Client: The target is a Bacillaceae protein containing a bacterial transcription activator effector binding domain: MAIDVKENKTLKLSNVVLHKVNVEELKKVSAEKIVKLLNAQLLSKGAAPKGPLINHTYLRNGENQVSFMMQASIPVEVKFPYGFSDSLKIENCLYTRFQGKEYDIDYAYQKMNLYAYENDISLKKESYSIFLSNEPESDKVVIDIFMPMNK

My starting minibinder has 90 residues: NDEDDEEDKKEVKEEVKELVEEIRKVAKMTKKEKKELVKKINKTKHRHVIVMKDPENRLEYHVVLQIFMFQLQSGKPNNKTLDIALEILL

Predicted complex (target, then binder):
């Protein structure tokens, strides 16, 4: 399986609705339910998902936070616990597109981390995973992965 | 059979517990040891997916294993975070 890592890529998102949880909340409420509720939030506001589910997992001040994000077809007004951003731009990322079996996804993350290590690249301990497609019958997925670099 | 399946689940759960104990010690690891632990995290996830066969929780398992990776990379593991993440995988 060939995984090609590229540098200096930018992730641009618009009309982002998100739900941020910590690990305690993730334990209590499954990720699947969080995503279903996120979709329902968009529909209740007269919007539709414009693109795939995006997961942002990051470490901040010794604590992991997880954001489940969806671009909306139009701007939406949301209330806690949901957040909204009309644009997000994440510059200076390592990037790869993984295509393969779902159980092999972590080889992509491993390859990206090893690439950074071998090239003396410092990463911000965070990743954006964009779930472009999911084919349950074949267990195949297509995922774009962005890992922001420190300058 | 059912007995073999339950033994495999028991084994992978023990593998996850051992993995977490290694991550707790990451501050004392050499560069080579950290590199091997990264590979072990990936292998353990692969085996967990195959053995547990739990499609309803795949996304949160993926997230949890990213958390393990970031805990490793921080060099300063947070034991409470690791405990909660472990409970999610078990």
């Amino acid at each position: 399986m060939a995984i090609d890592v590229k540098e200096n890529k930018t992730l641009k998102l618009s009309n982002v609705v998100l739900h941020k949880v910590n690990v305690e909340e993730l334990k209590k409420v499954s990720a699947e339910k969080i995503v279903k509720l996120l979709n329902a939030q968009l529909l209740s506001k007269g919007a539709a998902p414009k693109g795939p589910l995006i997961n942002h997992t990051y470490l901040r001040n010794g604590e992991n936070q997880v954001s489940f994000m969806m671009q909306a077809s139009i701007p939406v007004e949301v209330k806690f616990p949901y957040g909204f951003s009309d644009s997000l731009k994440i510059e200076n990322c390592l990037y790869t597109r993984f295509q393969g079996k779902e159980y092999d996804i972590d080889y992509a993350y491993q390859k990206m981390n090893l690439y950074a290590y071998e090239n003396d690249i410092s990463l911000k301990k965070e990743s954006y995973s964009i779930f472009l497609s999911n084919e349950p019958e074949s267990d195949k997925v297509v995922i774009d992965i962005f890992m922001p670099m420190n300058k | 059979n059912d007995e073999d399946d339950e033994e495999d689940k028991k084994e992978v759960k023990e593998e996850v517990k051992e993995l977490v104990e290694e991550i707790r010690k990451v501050a004392k690891m050499t560069k080579k040891e950290k590199k091997e632990l990264v590979k072990k995290i990936n292998k353990t996830k692969h085996r967990h997916v195959i053995v547990m066969k739990d499609p309803e929780n795949r996304l949160e398992y993926h997230v949890v294993l990213q958390i393990f990776m970031f805990q490793l990379q921080s060099g300063k593991p947070n034991n409470k975070t690791l405990d909660i993440a472990l409970e999610i995988l078990l």

Where does it sit?

Consultant: Binder helix 2 lies along the target helix bearing Y103, Y107, Q110 and L114. Helix 3 crosses target strand residues T57, V66 and F131, and helix 4 rests near target V23 and K27. The structures here are computed, so read every effect on binding as a prediction rather than a measurement.

Client: What does N42A, in helix 2, do?

Consultant: This variant is predicted to bind much more tightly and becomes the template. Asparagine leans on target Y107, whereas alanine meets Q110 and L114. An unfavorable pairing of binder E56 with target E32 also disappears. The smaller side chain probably lets the helices settle together better.

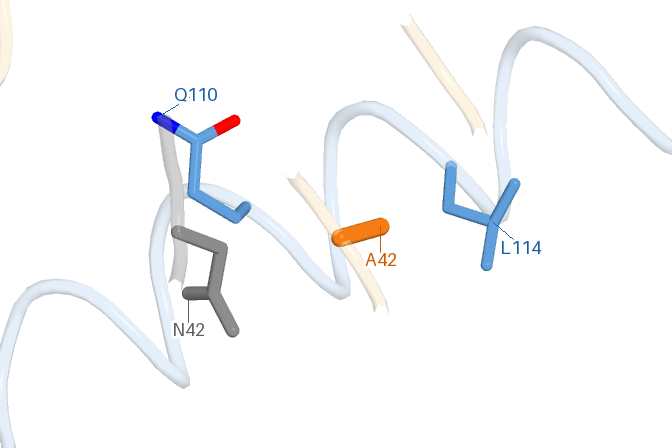
N42A near target Q110 and L114, with the old binder overlaid on the new pose, the old side chain gray, the new orange and target residues blue. These views use one predicted model apiece and draw its polar contacts as dashes; some don't hold up in repeat predictions, and the text doesn't count them.

Client: And E60T, in helix 3?

Consultant: It is expected to enhance affinity, so it joins the template. Threonine keeps glutamate's contact with target L26 and its hydrogen bond to the A31 backbone, while adding hydrogen bonding to E32. Replacing a negative charge with a hydroxyl plausibly suits that acidic neighbor.

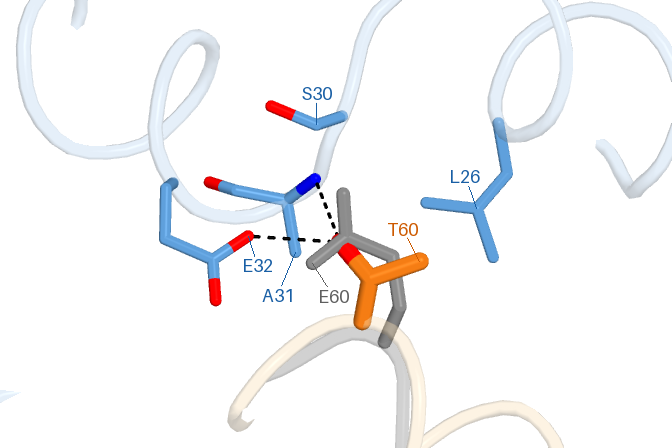
E60T with target L26, S30, A31 and E32.

Client: How does K45Y fare in helix 2?

Consultant: Much tighter binding is predicted, and the mutation is carried forward. Lysine only grazes target Y107, while tyrosine rests against I105 and D106. Its broad ring likely covers surface that the flexible lysine leaves open. Binder K35 also gains a salt bridge to target E118.

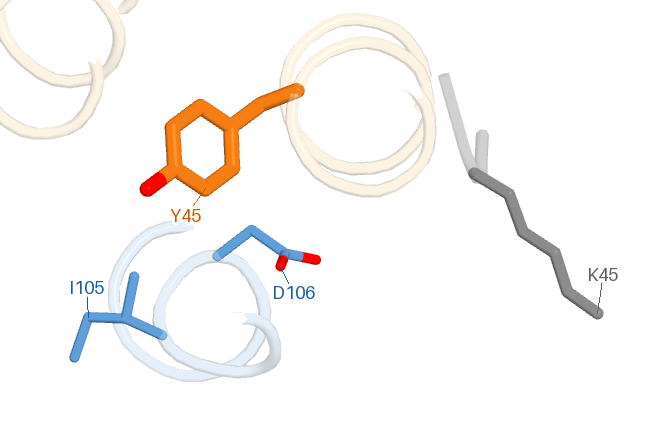
K45Y beside target I105 and D106, with the old binder overlaid on the new pose.

Client: What about M69Y, in helix 3?

Consultant: Predicted affinity is about the same, so the template keeps methionine. That residue skims target Y109, Q110 and N113, and tyrosine engages Y109 and N113 more fully. Losses elsewhere, including the contact of binder I88 with target L26, may offset this.

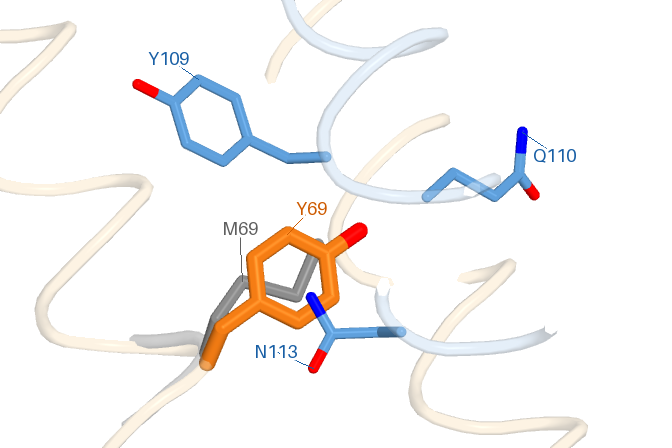
M69Y facing target Y109, Q110 and N113.

Client: What happens with A42V, back in helix 2?

Consultant: It is expected to reduce affinity, and alanine stays. In the current template, alanine touches target D106 and Q110. Valine adds Y107, but binder Y45 loses target I105, and binder H46 loses packing against Y103 and D104. The branched side chain may wedge its neighbors away.

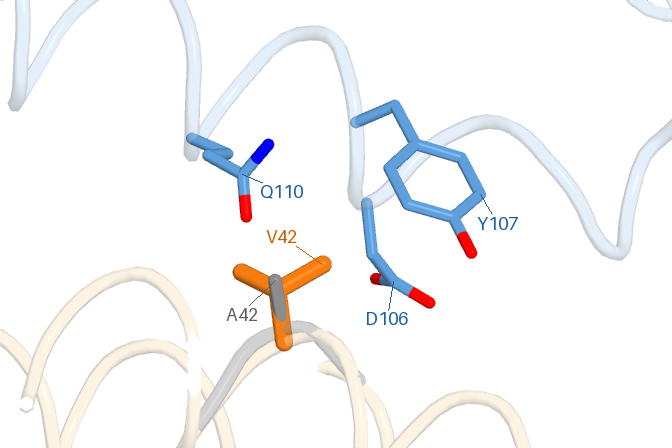
A42V among target D106, Y107 and Q110.

Client: And S74M, in helix 3?

Consultant: This variant is predicted to bind more weakly and is set aside. Serine lies against target K125; methionine reaches target L59 and G62 instead. Binder K34 and V38 both lose target Y117, suggesting that accommodating the longer chain disturbs helix 2.

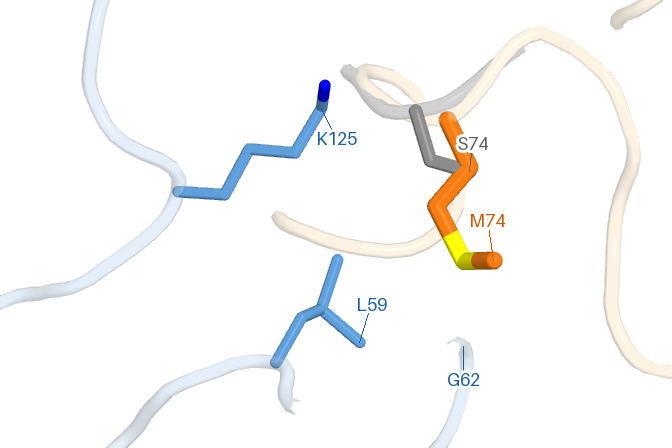
S74M with target L59, G62 and K125.

Client: Does M69F, in helix 3, make a difference?

Consultant: Little change in affinity is expected, and the template stands. Like tyrosine, phenylalanine turns methionine's glancing contacts with target Y109 and N113 into fuller ones. Neither ring brings a predicted benefit, so extra contact here seems to count for little.

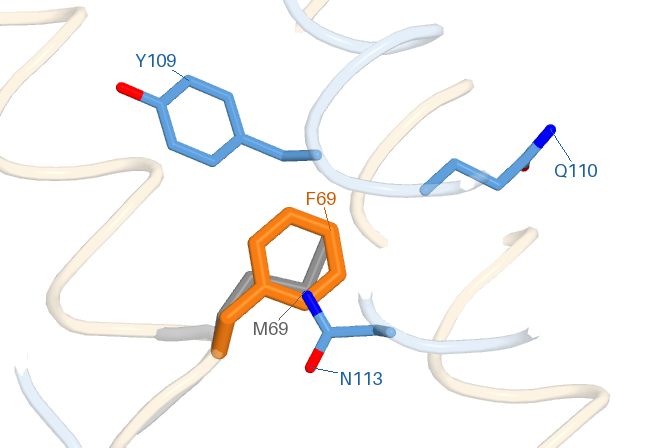
M69F near target Y109, Q110 and N113.

Client: How about A42S, in helix 2?

Consultant: It is predicted to bind about as tightly as the template, which retains alanine. Serine touches the same target residues, D106 and Q110, and hydrogen-bonds to both. Since alanine and serine fare better than asparagine and valine, size appears to matter more than polarity.

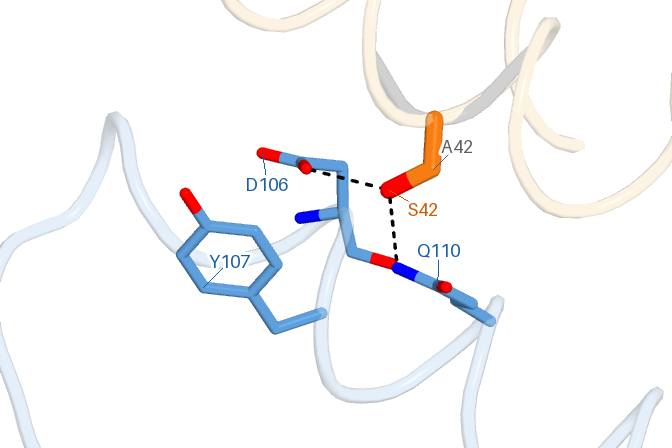
A42S beside target D106, Y107 and Q110.

Client: What does Q71H do in helix 3?

Consultant: Expected affinity holds level, and glutamine remains. Its hydrogen bond to target N64 gives way to a faint contact from histidine. That bond may be worth little, perhaps because water can satisfy the same polar groups.

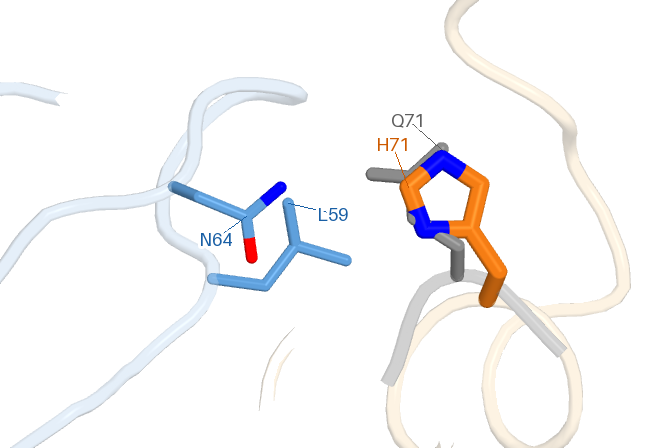
Q71H with target L59 and N64.

Client: And N57H, in the loop before helix 3?

Consultant: No appreciable change in binding is predicted, so it is not adopted. Both asparagine and histidine merely brush target S30 and E32, consistent with a peripheral position. Some helix 2 contacts rearrange without an evident net effect.

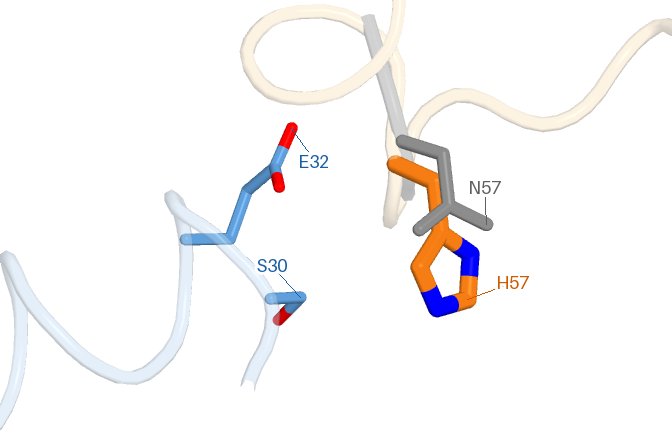
N57H near target S30 and E32.

Client: What about K39Q, in helix 2?

Consultant: The variant is predicted to bind much like the template, which keeps lysine. Either side chain lies across target Q110 and L114. Their methylene groups probably supply similar contact, making the positive charge dispensable.

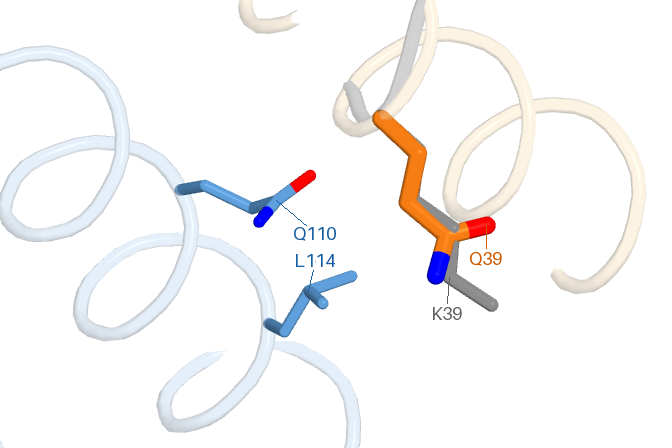
K39Q against target Q110 and L114.

Client: How does I84F fare in helix 4?

Consultant: It is expected to leave affinity essentially unchanged, so isoleucine stays. Phenylalanine covers the same target residues, V23, E24 and K27, while binder K80 loses its salt bridge to E24. Either hydrophobic shape seems adequate for this patch.

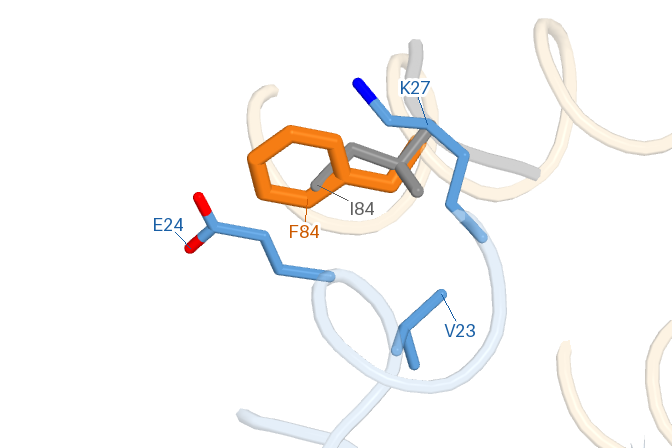
I84F beside target V23, E24 and K27.

Client: And S74A, in helix 3?

Consultant: Weaker binding is predicted, and serine is retained. Alanine still touches target K125, so the local contacts do not explain the result. Farther away, binder H46 exchanges hydrogen bond partners. With methionine also disfavored, a small polar residue may fit best, though that is an inference.

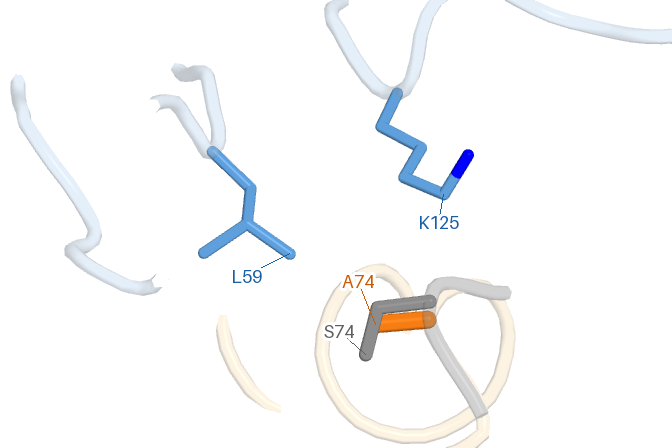
S74A with target L59 and K125.

Client: What happens with A85E, in helix 4?

Consultant: This mutation is expected to reduce affinity and is left out. Alanine hardly reaches target V23, while glutamate presses against it. A charge beside that nonpolar side chain is probably costly, and binder K34 and V38 also lose contact with target Y117.

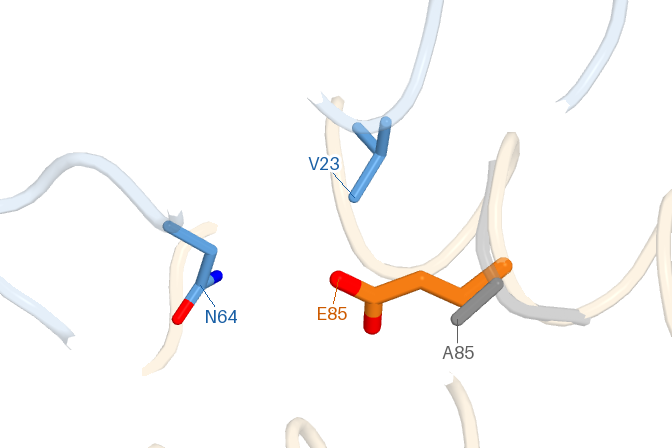
A85E near target V23 and N64.

Client: How about I50V, in helix 2?

Consultant: Predicted binding is about equal, and the template is unchanged. Isoleucine touches target Y103, whereas the shorter valine has no persistent partner on the target. That contact apparently contributes little.

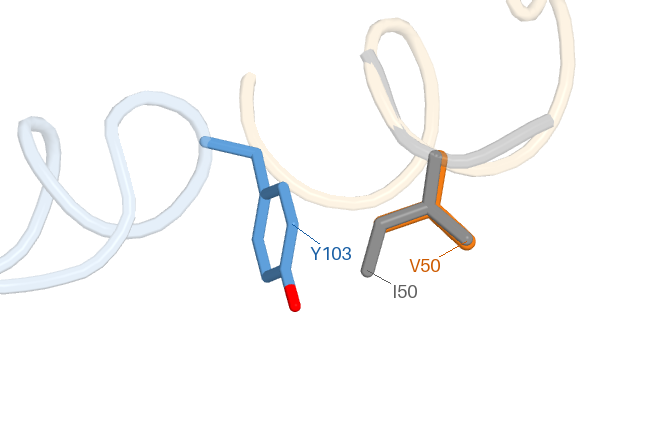
I50V with target Y103.

Client: What does I67E do in helix 3?

Consultant: The variant is predicted to bind much more weakly, so isoleucine remains. Both residues contact target N64, and glutamate even adds a hydrogen bond to it. That likely cannot repay the cost of partly withdrawing a carboxylate from water. Binder V38 also loses target N113 and Y117.

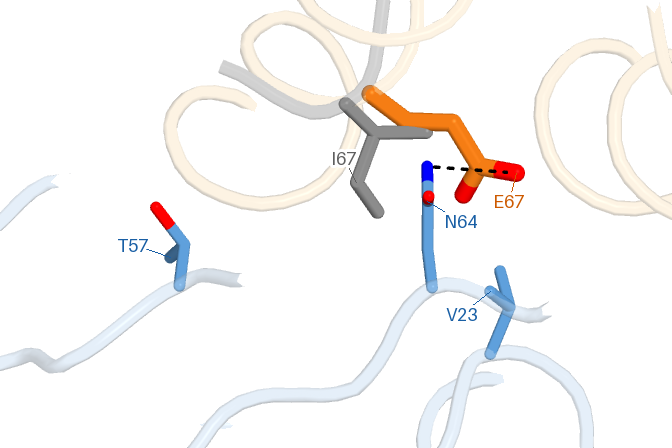
I67E among target V23, T57 and N64.

Client: And R58Y, in helix 3?

Consultant: Affinity is expected to stay similar, and arginine is kept. Tyrosine gives up the salt bridge to target E102 but still touches it, adds Y103 and preserves the backbone hydrogen bond to E32. Ring contact may compensate for the lost charge pair.

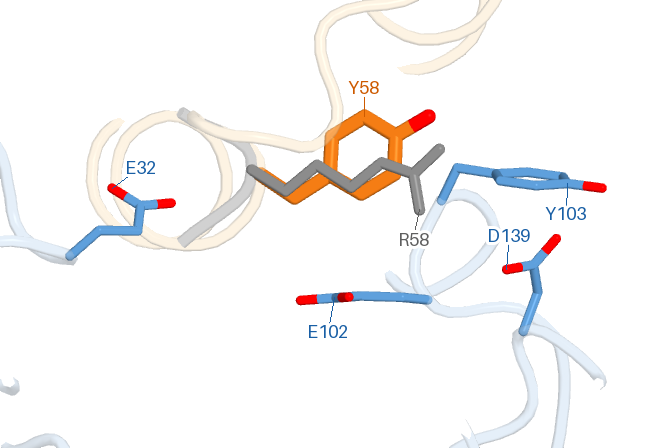
R58Y with target E32, E102, Y103 and D139.

Client: Which design comes out best overall?

Consultant: N42A/E60T/K45Y, predicted to bind much more tightly than the start, with a confidently modeled interface. Its sequence is: NDEDDEEDKKEVKEEVKELVEEIRKVAKMTKKEKKELVKKIAKTYHRHVIVMKDPENRLTYHVVLQIFMFQLQSGKPNNKTLDIALEILL

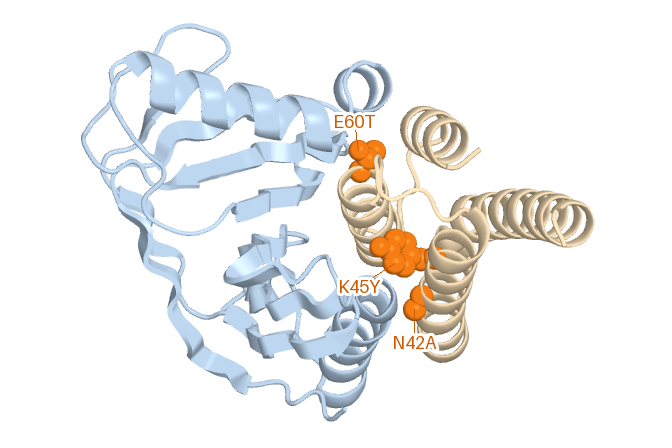
The final complex, with the target pale blue, the binder pale orange and the N42A/E60T/K45Y side chains as orange spheres.

Client: So what does this target want from a binder?

Consultant: On binder helix 2, the predictions favor alanine or serine at 42, facing target D106 and Q110, and tyrosine at 45 against I105 and D106. On helix 3, they favor threonine at 60 to hydrogen-bond with target A31 and E32, hydrophobic isoleucine at 67, and serine at 74. Binder L59, H62, V63, Q66 and F70 cover the target's strands in the model, although no variant tests them.

Binder positions 39, 50, 57, 58, 69, 71 and 84 tolerate the mutations tried, without predicted gain. The predictions argue against asparagine or valine at 42, methionine or alanine at 74, and glutamate at 60, 85 and especially 67.